Student: The target is a CpcD-like domain-containing protein from Nostocales: MTYLQALAEFFAWTFPWWGVCHLSFEPSSRTIYIHCQTPGRREAILKNATAIANLDIGVDRFIIIQPGYSDITIPHISRNTSF
The starting antibody Fv is: VH: QVQLQQSGPGLVKPSGTLSLTCAVSGASIGSIGNWSWVRQSPGRGLEWIGGISSNGNTLYSPSLKSRVTMSVDQPKNQFSLHLTSVTAADTAVYYCARREYPSEYWGQGTLVTVSS VL: DIQLTQSPSSLSVSVGDRVTITCRASQAIDKYLAWYQQKPGKAPKLLLYAASRLGSGVPSRFSGSGSGTDFTLTISSLQPEDFATYYCQHYSSGFFFGGGTKVEIK

Predicted structure:
């Protein structure tokens, strides 16, 4: 099981409102992209932005991508321990 | 070990408010994960009532949304369920549960009877 | 909402039998399906998550398969302690349970 597969399973288990999400990682910007597969989940993800920002998993930001909507950038806040 | 201990009255009058508390030991209620209430009755089986995230955001089942609230008391390491305007249809065993990937922990269950 | 339909609703079986229980989702849920065992008077116990991953302390005679909409729980050789009710549960959009399958002694 890859790191991104494990992270995707963690997100699905932890945030049941998000629907199906696909994750990708861009090393040069240290960014994880969360690709929303289920329409209309953007608001549910936004409600959890603080929890996402506090994930201490070695990235600088998360970017939420949903077709038909502008991207959401959630910068990392290094105040919490890793999960 | 994470342990969930439930408390609250087992008898509630119709039109009253059902109130239950789940006390957590072995984990901080502020750690990442979610906390849920689930109920079970002979006629409806297992029914998710709603959940609360570590930062206090709530998500409720659409069928119960108008009557349910949940809250977190971080100093006491507890989370609570309130269900208003109860009827006999709300008679069930109520469970609290905690998801912390990849694990899940359940309270012992509380039978709540709605009766005059 | 995504509906889960379990079948069968009950089974009469003997110790040693291979047991298969199915769960169908009304919409695709990827692998985000869990299976639970429940005995009378007890809280549900997590058996499987992510369709096929064993929960902690769960015997290897329990297995799961499926992705998308069709999921299966299998008990390879039923033991006396496995007489219980089994529930599927998706966590793709909230936490919703199937109707249950009661596995009882023949």
């Amino acid at each position: 099981m890859t790191y991104l597969q494990a992270l995707a399973e963690f997100f699905a288990w932890t945030f049941p409102w998000w629907g199906v999400c696909h994750l990708s990682f861009e090393p040069s910007s240290r960014t994880i992209y969360i690709h929303c597969q289920t329409p209309g989940r953007r608001e549910a993800i936004l409600k959890n932005a603080t929890a996402i920002a506090n994930l201490d998993i070695g990235v600088d930001r998360f970017i939420i991508i949903q077709p038909g909507y502008s991207d959401i950038t959630i910068p990392h806040i290094s105040r919490n321990t890793s999960f | 070990q994470v342990q969930l201990q439930q408390s609250g009255p087992g008898l509630v009058k119709p039109s009253g408010t059902l109130s239950l508390t789940c006390a957590v030991s072995g984990a901080s209620i502020g750690s990442i994960g979610n906390w849920s209430w689930v109920r079970q009755s002979p006629g409806r089986g297992l029914e998710w009532i709603g959940g609360i995230s570590s930062n206090g955001n709530t998500l409720y089942s659409p069928s119960l949304k108008s009557r349910v609230t949940m809250s977190v008391d971080q100093p006491k390491n507890q989370f609570s369920l309130h269900l208003t305007s109860v009827t006999a249809a709300d008679t069930a065993v109520y469970y609290c549960a905690r998801r912390e990937y990849p694990s899940e922990y359940w309270g012992q269950g509380t039978l709540v009877t709605v009766s005059s | 909402d995504i509906q889960l339909t379990q079948s069968p609703s009950s089974l009469s079986v003997s110790v040693g039998d291979r047991v298969t229980i199915t769960c169908r989702a009304s919409q695709a849920i990827d692998k985000y399906l869990a299976w639970y065992q429940q005995k009378p008077g007890k809280a549900p116990k997590l058996l499987l998550y992510a369709a096929s991953r064993l929960g902690s302390g769960v015997p290897s005679r329990f297995s799961g398969s499926g992705s998308g909409t069709d999921f299966t729980l299998t008990i390879s050789s039923l033991q006396p302690e496995d007489f219980a009710t089994y529930y599927c549960q998706h966590y793709s959009s909230g936490f919703f349970f199937g109707g249950g399958t009661k596995v009882e002694i023949k």

Tutor: All structures and binding changes here come from computer prediction, not from lab measurement.

Student: Numbering each chain sequentially, the first round is VH Y60M. What does it do?

Tutor: Tyr60, in CDR-H2, has no steady contact with the target. The swap is predicted to be neutral, so the baseline stays. Methionine finds no partner either, which probably explains the indifference.

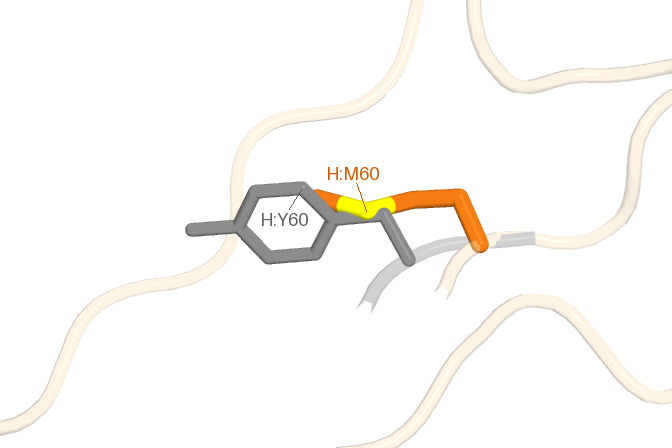
VH Y60M, with the old side chain gray and the new one orange; target residues, blue in these close-ups, are too distant to appear here. Throughout, dashed lines are the polar contacts of just the one model drawn; the description keeps to bonds found in a majority of the models.

Student: What about VH Y101V with P102G?

Tutor: Both are in CDR-H3. Tyr101 hydrogen-bonds to the target's Glu9 and lies against Glu9, Phe10 and Trp13, while Pro102 only grazes Trp13. The pair ranks far lower, with no reliable binding pose. Valine has less reach and glycine may loosen the loop, but this round cannot separate those effects.

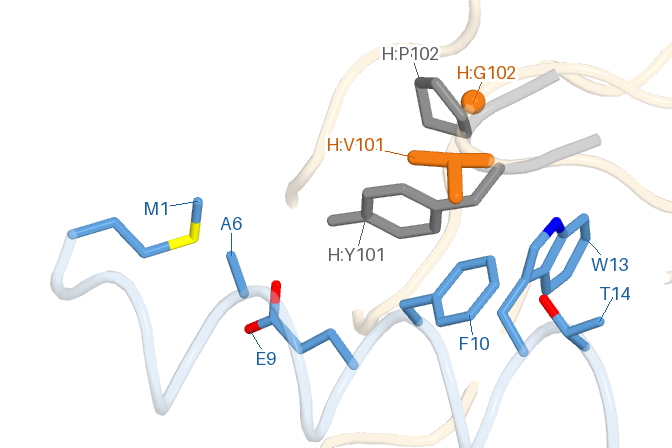
VH Y101V and P102G near target Glu9, Phe10 and Trp13.

Student: And VL R53H?

Tutor: Arg53, in CDR-L2, touches the target's Met1 and forms a salt bridge with Glu9. The variant comes out behind in the prediction. Histidine keeps only the Met1 contact, probably because it is too short and too weakly charged to pair with Glu9.

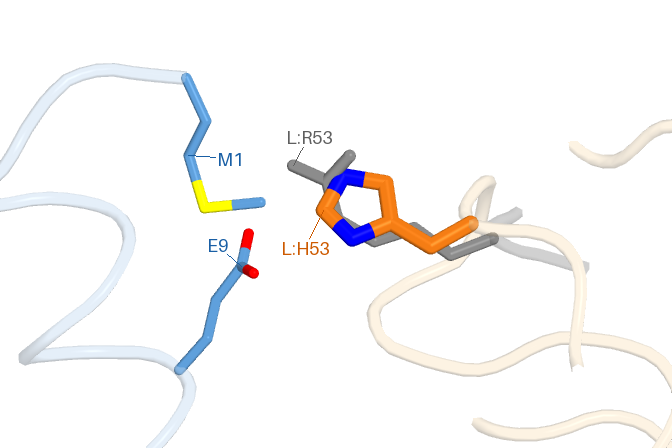
VL R53H beside target Met1 and Glu9.

Student: What does VH Y101A do alone?

Tutor: It replaces the ring that lies against the target's helix at Glu9, Phe10 and Trp13. The result is a much poorer predicted binder, with no dependable pose. Losing this side chain is enough by itself, presumably because a methyl group cannot cover that surface.

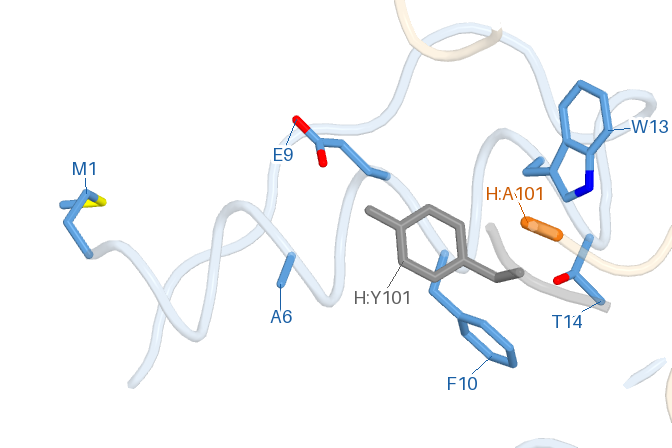
VH Y101A with target Glu9, Phe10, Trp13 and Thr14.

Student: How do VH R99N and VL Y91K fare together?

Tutor: Arg99 in CDR-H3 rests against the target's Trp13, and Tyr91 in CDR-L3 against Ala12 and Trp13. This design ranks far worse, and its placement is uncertain. Both swaps disturb the surroundings of the same tryptophan, and lysine may bring a charge into a nonpolar spot. Either could be responsible.

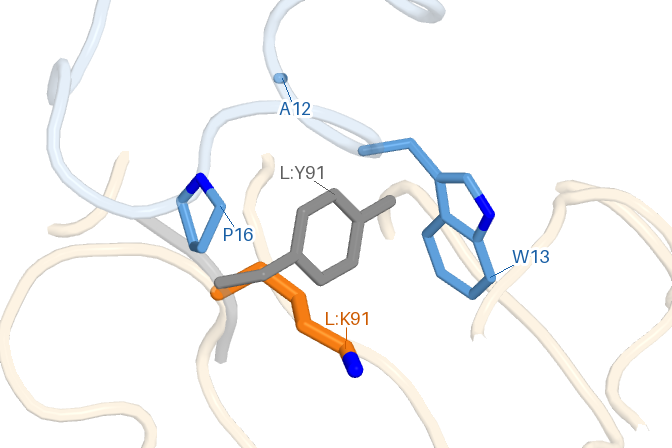
VL Y91K, overlaid on the baseline pose, near target Ala12, Trp13 and Pro16.

Student: And VH L59F with VL Y91I?

Tutor: Leu59 in CDR-H2 contacts the target's Trp17, and Tyr91 again has Ala12 and Trp13. The combination is predicted to be strongly deleterious, leaving no trustworthy pose. Branched isoleucine may be a poor substitute for a flat ring, or phenylalanine may crowd Trp17.

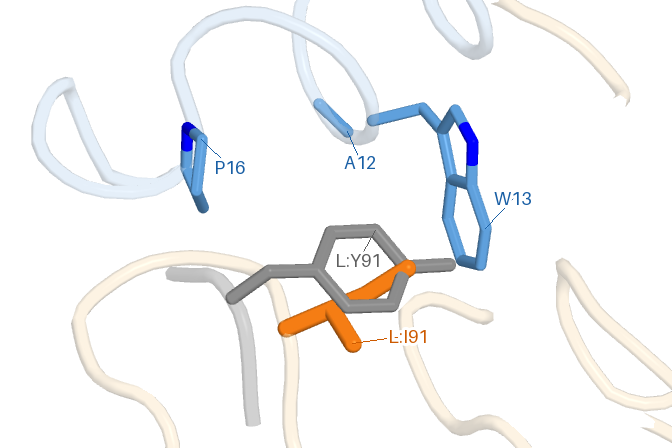
VL Y91I facing target Ala12, Trp13 and Pro16.

Student: What happens with VH S103N and VL S92R?

Tutor: Both serines hydrogen-bond through their backbones, Ser103 in CDR-H3 to the target's Trp13 and Ser92 in CDR-L3 to Gly19. The variant ranks much lower and cannot be placed with confidence. Backbone bonds need a close approach, which larger side chains might obstruct at either site.

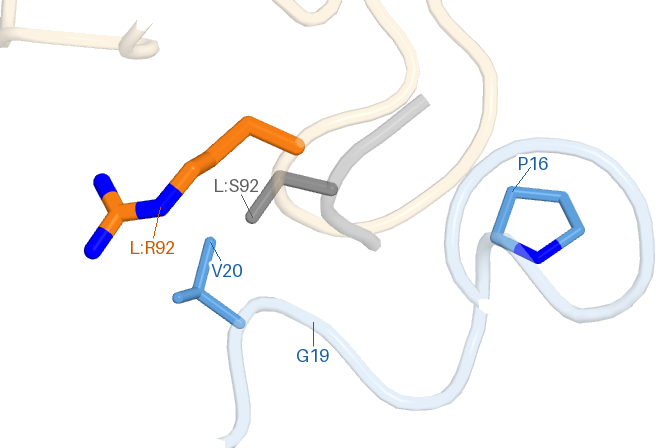
VL S92R near target Pro16, Gly19 and Val20.

Student: How about VL Y32I with Y91E?

Tutor: Tyr32, in CDR-L1, touches the target's Ala12 and Val20, while Tyr91 covers Ala12 and Trp13. This pair falls far behind in the prediction, without a credible pose. Both rings around Ala12 are gone, and burying a glutamate there could add to the cost.

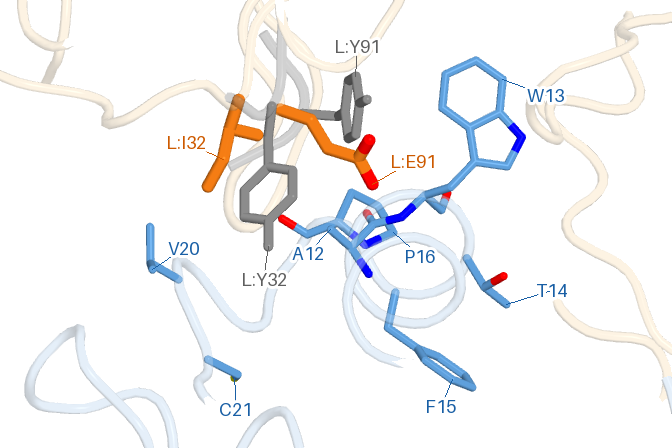
VL Y32I and Y91E, overlaid on the baseline pose, near target Ala12, Trp13 and Val20.

Student: What does VH P102T do?

Tutor: Pro102 just brushes the target's Trp13. Its replacement ranks far worse, and no pose is convincing. So light a contact does not explain that. Proline restricts the backbone, so it may hold CDR-H3 in the shape its neighbors need.

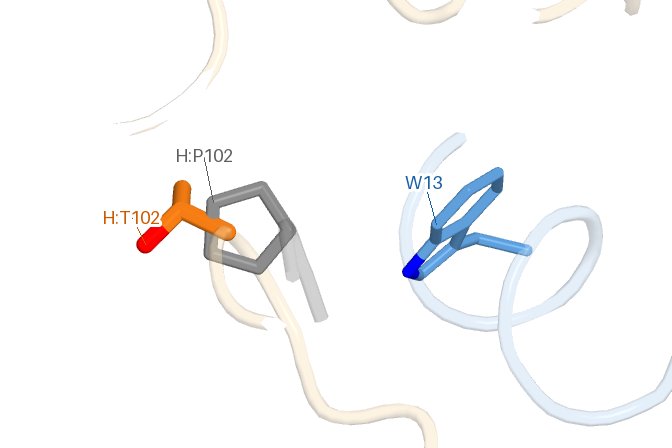
VH P102T beside target Trp13.

Student: And VH N55D?

Tutor: Asn55, in CDR-H2, makes only glancing contact with the target's Lys47. The variant ranks higher and becomes the baseline. Asp55 hydrogen-bonds to the target's Asn48, as VH Ser53 now does too, while VH Asn57 loses its bond to the Lys47 backbone. The carboxylate probably makes a good acceptor for Asn48, and the nearby lysine may favor its charge.

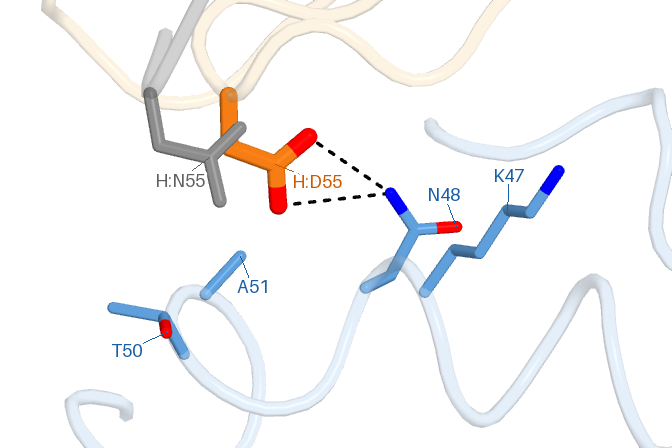
VH N55D with target Lys47, Asn48, Thr50 and Ala51.

Student: On that baseline, what about VH G33S with Y101S?

Tutor: Gly33 in CDR-H1 scarcely meets the target's Thr14, and Tyr101 sits against Glu9, Phe10 and Trp13. This is a far poorer predicted binder, with no reliable pose. Shrinking Tyr101 could account for it, as the alanine variant suggests, so we learn little about Gly33.

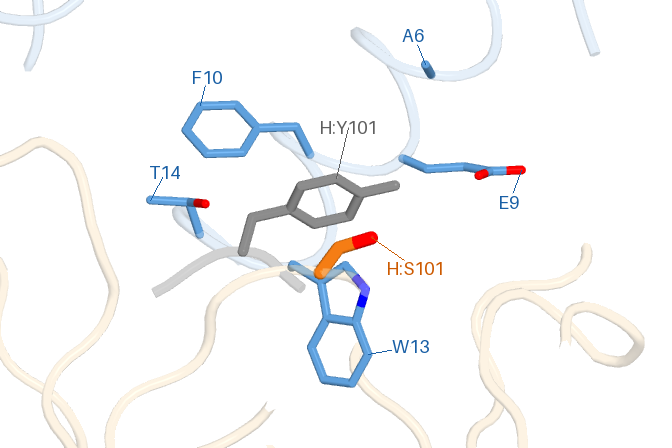
VH Y101S near target Glu9, Phe10 and Trp13.

Student: And VH S53E with Y101W?

Tutor: Ser53 in CDR-H2 touches the target's Trp17 and hydrogen-bonds to Asn48, while Tyr101 has the same helix contacts as before. The design ranks about level, so the baseline stays. Both new residues keep those contacts, and VH Asp55 adds a bond to the target's Ala51 backbone. A large aromatic seems to be what position 101 needs, although the two swaps could offset each other.

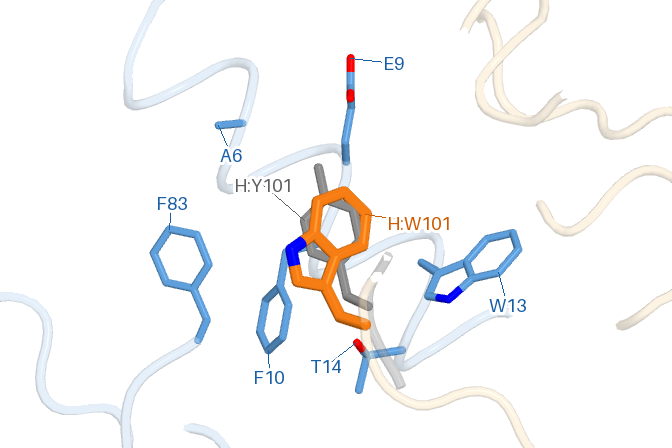
VH Y101W against target Glu9, Phe10 and Trp13.

Student: How does VH D55V with VL Y32N turn out?

Tutor: Asp55 holds the hydrogen bond to the target's Asn48, and Tyr32 rests on Ala12. The swaps are predicted to be highly deleterious, and the pose becomes uncertain. Valine's side chain cannot hydrogen-bond and asparagine offers little nonpolar surface, so both may contribute.

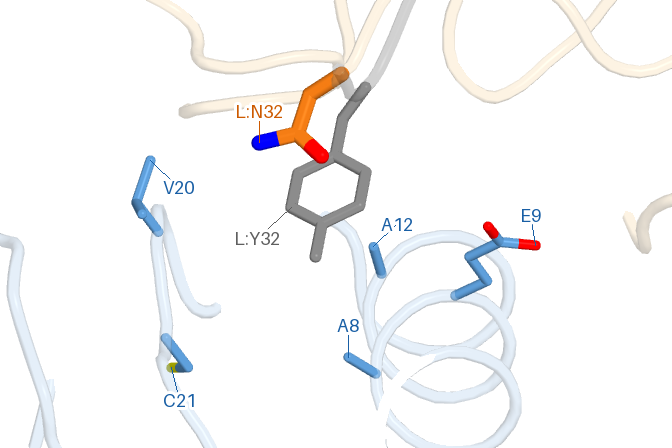
VL Y32N, overlaid on the baseline pose, near target Glu9, Ala12 and Val20.

Student: What about VH L59E with VL F95V?

Tutor: Leu59 lies against the target's Trp17, and Phe95 in CDR-L3 against Pro16. The pair comes out ahead in the prediction and becomes the baseline. Glu59 keeps the Trp17 contact and forms a salt bridge with Lys47, while Val95 still meets Pro16.

Elsewhere in VH, Ser53 picks up the target's Phe15, Asp55 touches Ala51, and Asn57 regains its bond to the Lys47 backbone, though Ile32 loses Thr14 and Phe15. The new charge pairing is a plausible cause, but neither swap appears alone.

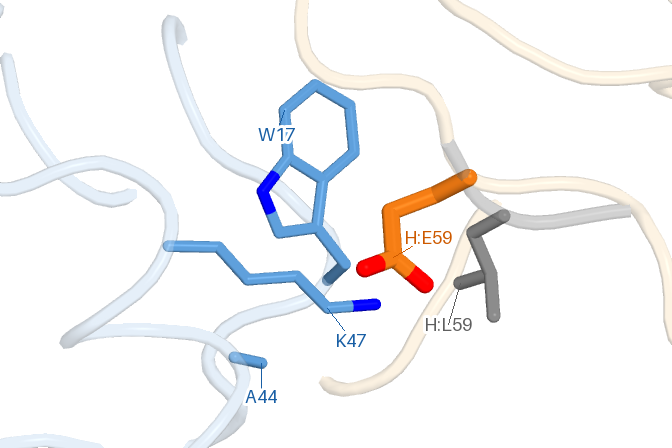
VH L59E with target Trp17, Ala44 and Lys47.

Student: And VL D30Y with Y32W?

Tutor: In CDR-L1, Asp30 touches the target's Val20 and Tyr32 touches Ala12. The variant is a better predicted binder, and both swaps carry forward. Tyr30 stays on Val20, Trp32 spreads across Ala8, Glu9 and Ala12, and VL Tyr91 gains Pro16. Meanwhile VL Lys31 loses a salt bridge with Glu9, and VH Asn34 loses contact with Trp17. Broader rings probably cover this largely nonpolar patch better, though the credit cannot be divided.

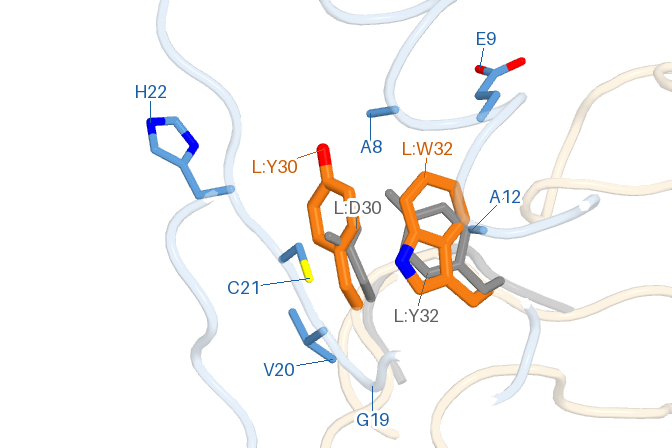
VL D30Y and Y32W near target Ala8, Glu9, Ala12 and Val20.

Student: What happens with VH R99T and VL S92K?

Tutor: Arg99 now both presses against the target's Trp13 and hydrogen-bonds to its backbone, while Ser92 pairs backbone to backbone with Gly19. The design ranks far lower, with no dependable pose, so the baseline stands. Threonine lacks arginine's reach, and lysine may crowd the target's loop. Both positions have changed only alongside other swaps, so the cause remains open.

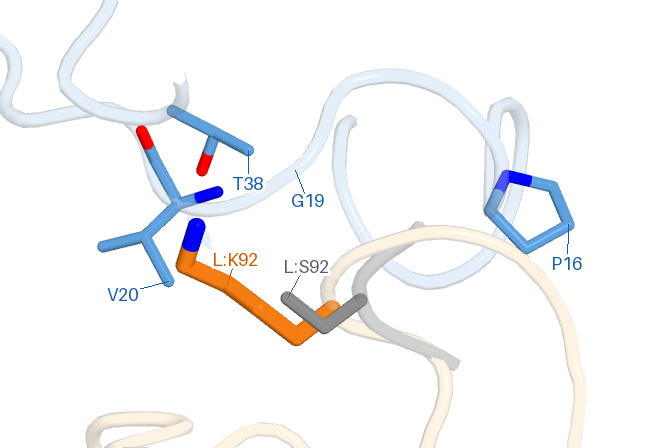
VL S92K, overlaid on the baseline pose, near target Pro16, Gly19 and Val20.

Student: Which design is best overall?

Tutor: The one carrying VH N55D and L59E with VL D30Y, Y32W and F95V. It ranks far higher than the start, and its interface is predicted with confidence. Its sequence is: VH: QVQLQQSGPGLVKPSGTLSLTCAVSGASIGSIGNWSWVRQSPGRGLEWIGGISSDGNTEYSPSLKSRVTMSVDQPKNQFSLHLTSVTAADTAVYYCARREYPSEYWGQGTLVTVSS VL: DIQLTQSPSSLSVSVGDRVTITCRASQAIYKWLAWYQQKPGKAPKLLLYAASRLGSGVPSRFSGSGSGTDFTLTISSLQPEDFATYYCQHYSSGVFFGGGTKVEIK

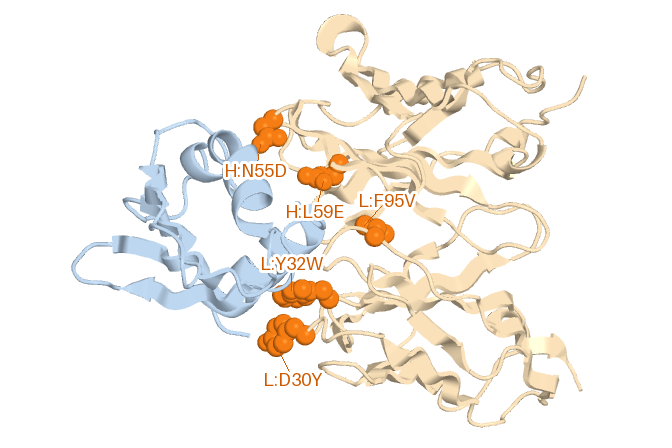
The final complex, with the target pale blue, the binder pale orange and the side chains that differ from the start as orange spheres.

Student: So what does this target want from a binder?

Tutor: The predictions favor enclosing its Trp13, here with VH Arg99 and Tyr101 and VL Leu46, Tyr49 and Tyr91. VH 101 wants a large aromatic, tyrosine or possibly tryptophan, with proline kept at 102. The target's Glu9 favors a long, positive partner such as VL Arg53.

Along the target's Ala8, Ala12 and Val20, the predictions favor broad rings at VL 30 and 32, taken as a pair. Near its Lys47 and Asn48 they favor acidic residues: aspartate at VH 55 and, more tentatively, glutamate at VH 59. That glutamate arrives together with VL Val95, and in the final model it keeps Trp17 but no longer shows the salt bridge.

Avoid shrinking VH Tyr101, replacing VH Pro102 or shortening VL Arg53. On the weaker evidence of paired swaps, also keep VH Arg99 and the rings at VL 32 and 91, and keep VH 103 and VL 92 small, where the binder's backbone bonds to the target.